The surface that this nanobody covers is part helix, part loop and part strand, with aromatic and aliphatic side chains set among polar and charged ones. It belongs to a DUF1857 domain-containing protein from Burkholderiales.

Target sequence: MRFEHIIEINSPQLAVQTVVPGFTRAQLWLGLMLRVQAPQRFPNGPESCEWQETAPGVFARTLRFGQHEMQDEVLAVAQQSLQFTPRPHGGTAPIRLTISIEEPQARQMVLRFVYLALGEQTAEEAYYNEYRHNAWLHNDRDMVKSLREWLDAGEFESLSH

Starting nanobody: ELQLVESGGGLVQAGGSLTVSCAASGFTISRRTLHWSRQAPGKERELVATIFSGGSILYADTVKGRFTISRDNAKNTLYLQMNSLKPEDTAMYYCARQLSVRVGIDYWGQGTQVTVSG

A model of the two together, with the target as the first chain:
């Protein structure tokens, strides 16, 4: 199973107007690193996150969601991509998420999200794929909405220069 | 303590309208994704409507255009407005909390019965 979607961050049409400020790549990256180091700030985020940078750009994380504890490894390539690889749990294939910053044309910036199953899915898992894809899509849209709100509130202004 | 308490179910004629509500305690509804699900006699539970923590909404195709999910964050309460009801909408209606996209639904309410006659 592989599910991919794109969310537009900066629009070329808005480059003529300053009503909605755009992200710089550095500002967007800072926001994405909050997903790694402070995921509890986001909607549907864990209640707590413990993390350790085990090598440059490599993070081992322990996430708690109510009674559930999850562990993953994050590979961060500065201002380019994040890859979240969960530790296998519960006999199901783990789902790797890759988030990439892309600039397909001048003054356009997008995030590409790729969800990849690392193994065969059960028939039951495949039955729920449509729901899971919609949940991932909406959760990723909520993440971007939070980043936009924080940008508009000036939380990233130190990087505007 | 975590609770989800549904209310407002009842008997309604086909083509009629009904609103059910779900009072939440022990957590802040705006921080979590919430669902309305239903279970008809002899059938599996099905998701009917979802409101994501950021306010995005998803409906099952069978209710799209007829049902409206909403929340009142000040009252910590989830709603389902059901219009143009059909006999096939007869079911026990549950609200549910989704803990995360990775964990899924971790808590269900006790349900409220909706019966559509005609």
């Amino acid at each position: 199973m592989r599910f991919e979607h794109i969310i537009e961050i900066n629009s070329p049409q808005l480059a003529v107007q300053t009503v909605v400020p755009g992200f710089t790549r550095a500002q967007l990256w800072l926001g994405l690193m909050l997903r790694v180091q402070a995921p509890q700030r986001f909607p549907n985020g864990p209640e707590s996150c413990e993390w350790q940078e085990t090598a440059p750009g490599v993070f081992a994380r322990t996430l708690r969601f109510g009674q559930h504890e999850m562990q993953d490894e994050v590979l961060a390539v500065a201002q380019q991509s994040l890859q979240f690889t969960p530790r296998p749990h519960g006999g199901t294939a783990p789902i790797r998420l890759t988030i990439s910053i892309e600039e397909p044309q001048a003054r356009q910036m997008v995030l590409r999200f790729v969800y990849l199953a690392l193994g065969e899915q059960t028939a039951e898992e495949a039955y729920y794929n449509e729901y899971r894809h919609n949940a991932w899509l909406h959760n990723d849209r909520d993440m971007v909405k939070s980043l936009r709100e924080w940008l508009d509130a000036g939380e990233f202004e130190s990087l505007s220069h | 303590e975590l609770q989800l308490v549904e209310s407002g179910g009842g008997l309604v004629q086909a083509g009629g309208s009904l609103t059910v509500s779900c009072a939440a305690s022990g957590f802040t509804i705006s921080r979590r994704t919430l669902h309305w699900s239903r279970q008809a006699p002899g059938k599996e539970r099905e998701l009917v409507a979802t409101i994501f923590s950021g306010g995005s909404i998803l409906y099952a195709d069978t209710v799209k255009g007829r049902f409206t999910i909403s929340r009142d964050n000040a009252k910590n309460t989830l709603y389902l407005q059901m219009n143009s009801l059909k006999p096939e909408d007869t079911a026990m209606y549950y609200c549910a909390r989704q803990l995360s996209v990775r964990v899924g639904i971790d808590y269900w309410g006790q349900g409220t019965q909706v019966t559509v006659s005609g």

Residues are numbered sequentially along each chain, without an antibody numbering scheme. All structures and binding effects here are computed predictions, and experiments might show something different.

What happens with G54N/R102L? In the binder's CDR2, the backbone of G54 hydrogen-bonds to target D142 and K145. In CDR3, R102 lies against target M70 and forms a salt bridge with D72, close to the positive charge of R61. The modelled interaction gets weaker. The variant cannot be placed reliably on the target, so the cause stays open and the starting design is kept.

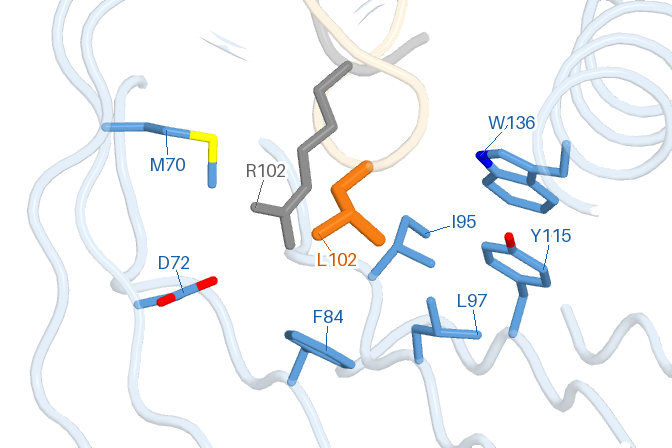
R102L near target M70, D72 and I95, with the old side chain gray, the new one orange and target residues blue. These views use one predicted model apiece and draw its polar contacts as dashes; the text goes by what most predictions agree on, which may be fewer bonds.

How does R32N/R102L fare? It replaces the same CDR3 arginine along with R32 in CDR1, which hydrogen-bonds to the backbone of target G45. This pair also weakens the predicted interaction. The new contacts are uncertain, though losing the reach and charge of both arginines may matter.

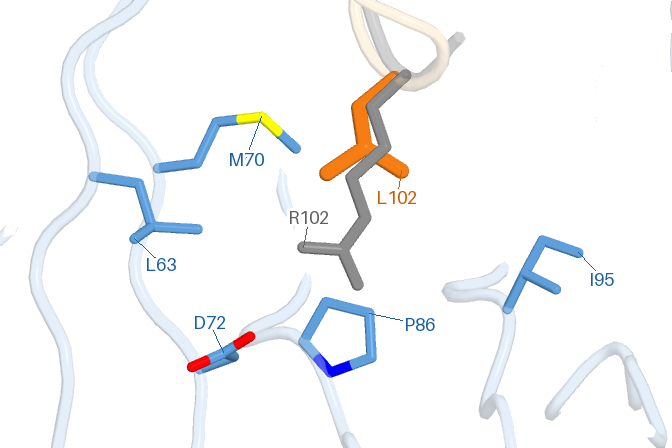
R102L overlaid on the earlier design's pose, near target M70, D72 and P86.

What about R32N/L58A, which changes the partner of target G45 together with a CDR2 leucine resting on target N134? The modelled interaction becomes far weaker, with no dependable pose. Alanine may give up useful packing, but the trial does not separate the mutations.

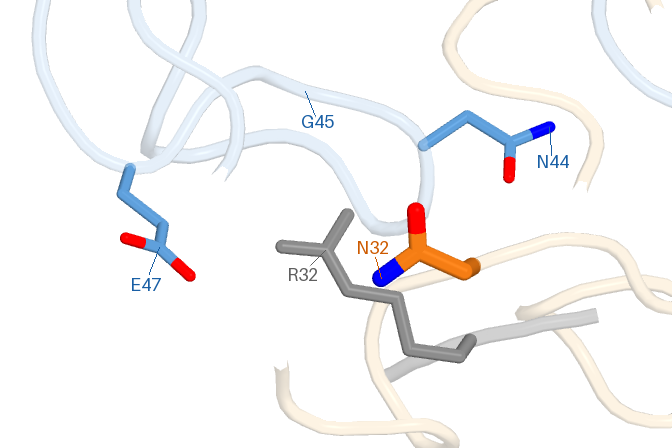
R32N beside target N44, G45 and E47.

What follows from G54S/R102L/V103L? Binder G54 bonds to target D142 and K145, R102 pairs with target D72, and V103 in CDR3 sits against target F65, H68 and M70. The result is a weaker computed interaction, and the structure is too uncertain to say why.

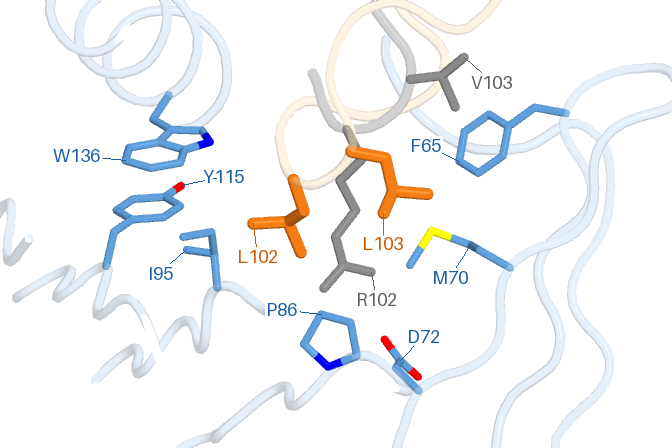
R102L and V103L among target F65, M70, D72 and P86.

What does an added hydroxyl do in F52Y, where the binder's CDR2 ring lies on A135 and H138 of a target helix? It weakens the modelled interaction. No trustworthy pose emerges, but a polar group could be costly here if it is buried without a partner.

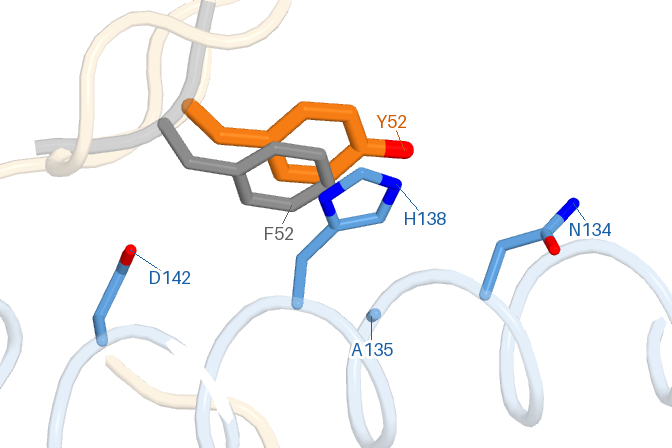
F52Y beside target N134, A135, H138 and D142.

Which way does S53T/V101L/R102L go? Besides the arginine paired with target D72, it changes S53 in CDR2, hydrogen-bonded to target N44, and V101 in CDR3, which touches target A135, W136 and N139. The predicted interaction comes out weaker. Extra bulk at 53 or 101 is a possible cause, though there is no reliable geometry to check.

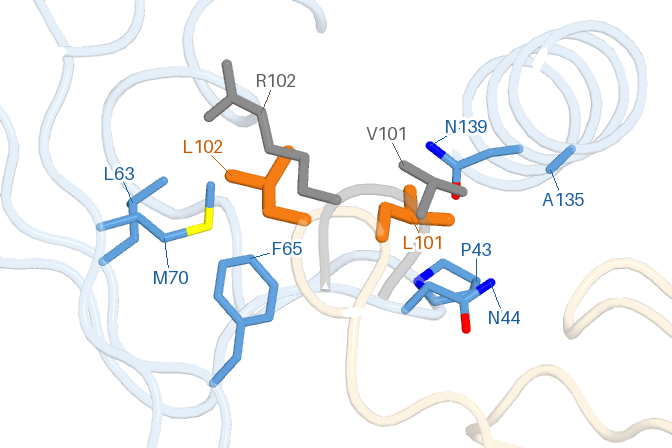
R102L and V101L overlaid on the earlier design's pose, near target N44, M70, A135 and N139.

What is the effect of R31Y/F52I? Binder R31, in CDR1, hydrogen-bonds to the backbone of target Q40, F42 and N44, while F52 covers target A135 and H138. The modelled interaction is much weaker, and its arrangement is unresolved. Losing the arginine's hydrogen-bond donors, the flat ring at 52 or both could account for that.

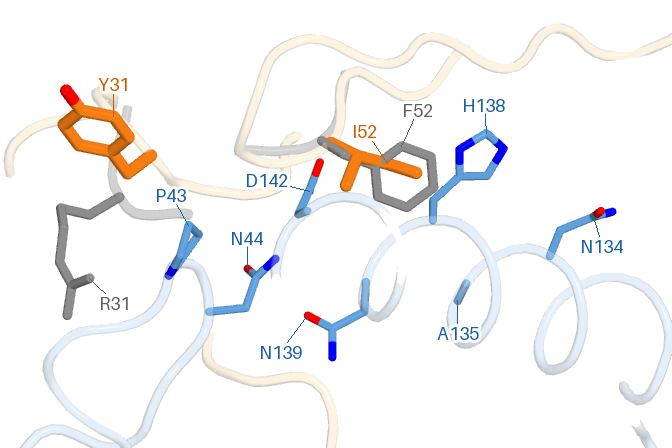
R31Y and F52I overlaid on the earlier design's pose, near target P43, N44, A135 and H138.

And G54Y alone, at the glycine whose backbone meets target D142 and K145? Compared with the starting design, still the best so far, the computed interaction gets far weaker. The new contacts cannot be assigned. A large ring may not fit so near the helix, or the loop may need a conformation that tyrosine disfavors.

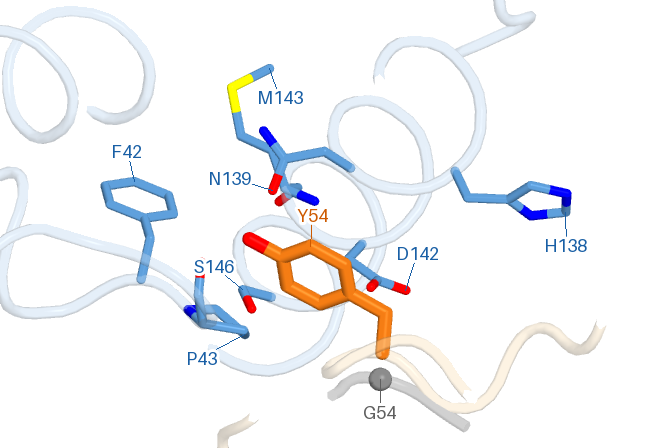
G54Y overlaid on the earlier design's pose, near target P43, H138 and D142.

How does R31I/S100Y/R102K turn out? Binder R31 bonds to the backbone of target Q40, F42 and N44, S100 in CDR3 rests on target F65, and R102 touches target M70 and pairs with D72. The modelled interaction weakens, and the starting design stays. Isoleucine cannot make the arginine's side-chain hydrogen bonds, and tyrosine might crowd target F65, but the variant's placement is too doubtful to support either explanation firmly.

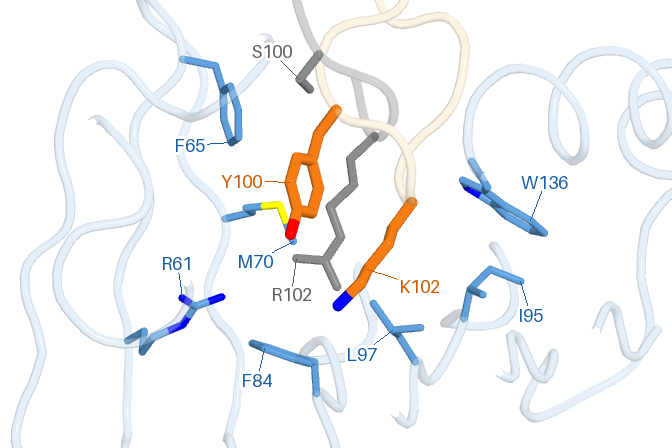
R102K and S100Y near target R61, F65, M70 and I95.

What comes of D106Y, at a CDR3 aspartate with no consistent contact with the target? The modelled interaction gets far stronger, and this becomes the best design so far. Y106 only grazes target Y131, which hardly explains the gain. Elsewhere, binder R32 and R97 form salt bridges with target E47, and V101 reaches target N44. Binder S56, R102 and V103 lose their packing on target H138, M70 and H68, respectively. The benefit may therefore be indirect: removing a negative charge could free the arginines or let CDR3 settle differently.

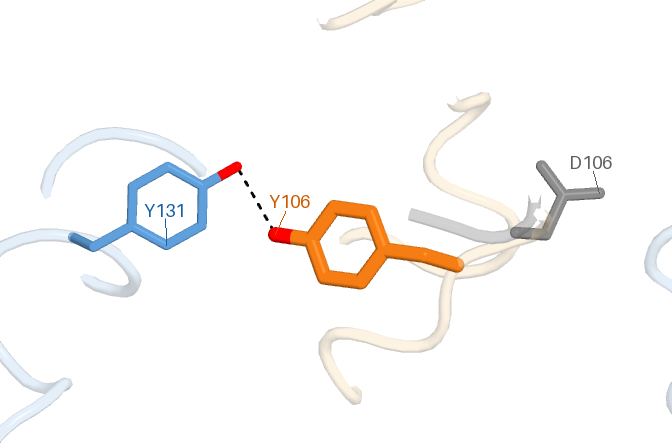
D106Y beside target Y131.

With Y106 carried forward, what does V101L do? The valine fits against target N44, A135, W136 and N139, and its backbone hydrogen-bonds to W136. The predicted interaction weakens, so valine stays. Leucine keeps the W136 and N139 contacts but loses N44 and A135, while its CDR3 neighbors gain contacts with target I95, P86 and H89. The longer side chain probably suits this spot less well, and contacts gained nearby need not repay that.

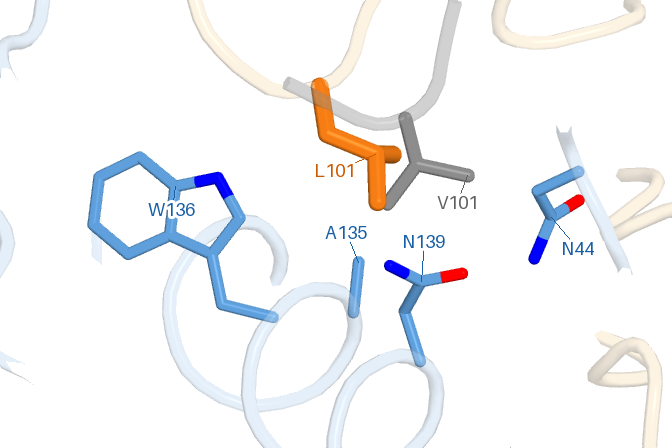
V101L among target N44, A135, W136 and N139.

How does the design respond to F52Y/L99F/R102K? Binder F52 now touches target H138, and L99 in CDR3 touches target F65 and H68. R102 lies along target L97 and hydrogen-bonds with the I95 backbone and W136. A far weaker modelled interaction results, and the mutations are dropped. Y52 and F99 keep the same partners. K102 meets target F84 and L97 and pairs with D72, but sits near the positive R35 and R61, and binder V101 leaves target N44. Charge repulsion may contribute, as may F52Y, which is unfavorable by itself in the starting design.

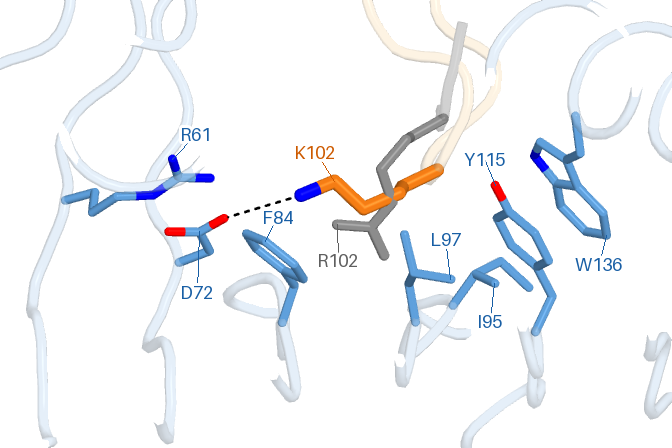
R102K among target R61, D72, F84 and L97.

Where does G54D/R102L/G104D lead? The backbone of binder G54 bonds to target D142, R102 contacts target I95, L97 and W136, and G104 in CDR3 has no lasting partner. The computed interaction strengthens, making this the best design so far. D54 touches and hydrogen-bonds to target H138, and D104 forms a salt bridge with target R132. L102 nestles among target P86, I95, L97 and Y115, its backbone bonded to that of I95. Binder L47, V103 and I105 gain packing, while V101 loses target N44 and N139.

Leucine seems suited to this largely nonpolar pocket, yet every earlier variant containing R102L is predicted to be weaker. Its value may depend on Y106 or on the accompanying mutations, so the credit goes to the set.

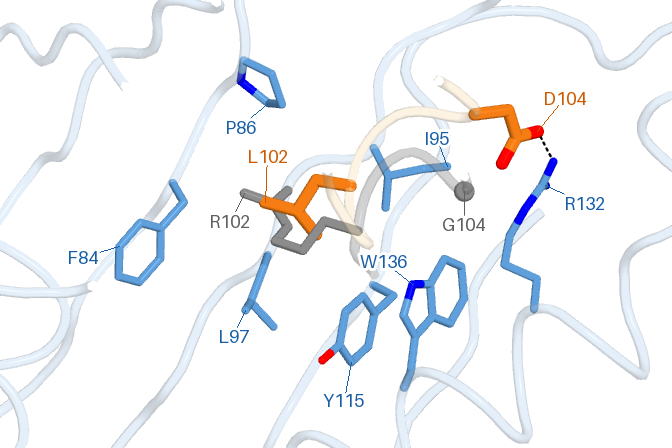
R102L and G104D with target P86, I95, L97, Y115 and R132.

On that background, what does R32H/I105Y bring? Binder R32 bonds to the backbone of target G45 and pairs with E47, while I105 in CDR3 touches target H89. The modelled interaction grows stronger, and both mutations are kept. H32 rests on target N44, Y105 spreads across target H68, M70 and H89, and binder R31 gains a hydrogen bond to the backbone of target R41. The broader aromatic contact may outweigh the lost salt bridge, especially as binder R97 still pairs with E47, but neither mutation is tested alone.

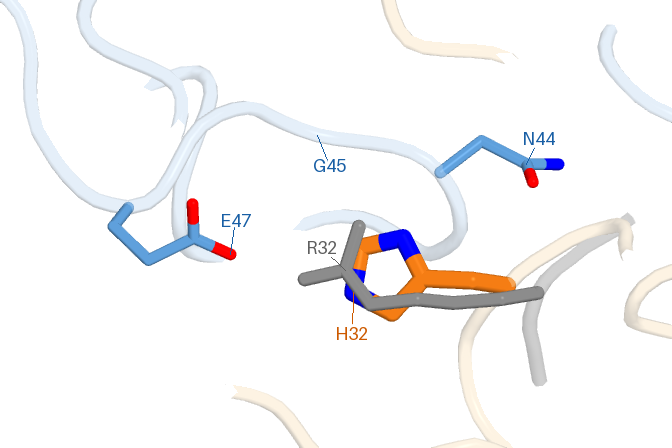
R32H beside target N44, G45 and E47.

What should we expect from S53T/L102I? Binder S53 hydrogen-bonds to target N44 and D142, and L102 occupies the pocket of target P86, I95, L97 and Y115. The predicted interaction gets weaker, and the pair is set aside. T53 keeps the D142 bond but trades N44 for packing against target P43. I102 retains packing with I95 and L97 but loses P86, Y115 and the backbone hydrogen bond, while neighboring contacts shift both ways. Both new side chains branch next to the backbone, which may hinder the fit at either site.

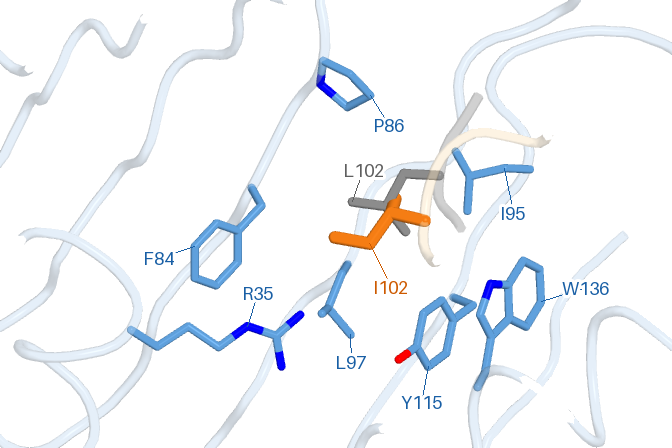
L102I among target P86, I95, L97 and Y115.

The best design overall carries R32H/G54D/R102L/G104D/I105Y/D106Y. Its modelled interaction is far stronger than that of the starting design, and its interface is predicted with confidence.

Final nanobody: ELQLVESGGGLVQAGGSLTVSCAASGFTISRHTLHWSRQAPGKERELVATIFSDGSILYADTVKGRFTISRDNAKNTLYLQMNSLKPEDTAMYYCARQLSVLVDYYYWGQGTQVTVSG

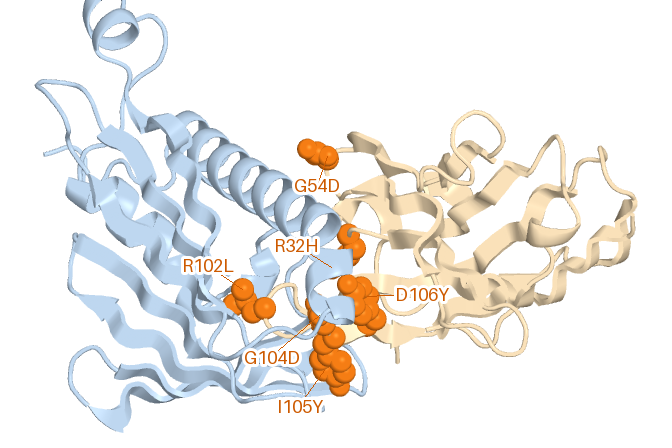
The whole final complex, with the target pale blue, the binder pale orange and the side chains that differ from the start as orange spheres.

What, then, does this target want from a binder? The predictions favor a largely hydrophobic CDR3: L99 on target F65 and H68, a compact valine at 101 against target W136, leucine at 102 in the pocket around target I95 and L97, and V103 and an aromatic 105 over target M70 and H89. Around these, binder R97 and D104 complement target E47 and R132. The clearest single preference is tyrosine over aspartate at 106, despite its slight direct contact.

In the other loops, the favored design keeps phenylalanine at 52 and leucine at 58 on the target helix, with aspartate at 54 bonded to target H138. Binder R31, T33 and S53 hydrogen-bond to the target loop around N44, and H32 lies against it. The predictions argue against tyrosine at 52 or 54 and leucine at 101. Less certainly, since they appear only in combinations, they also disfavor lysine or isoleucine at 102, threonine at 53, asparagine at 32 and replacing R31.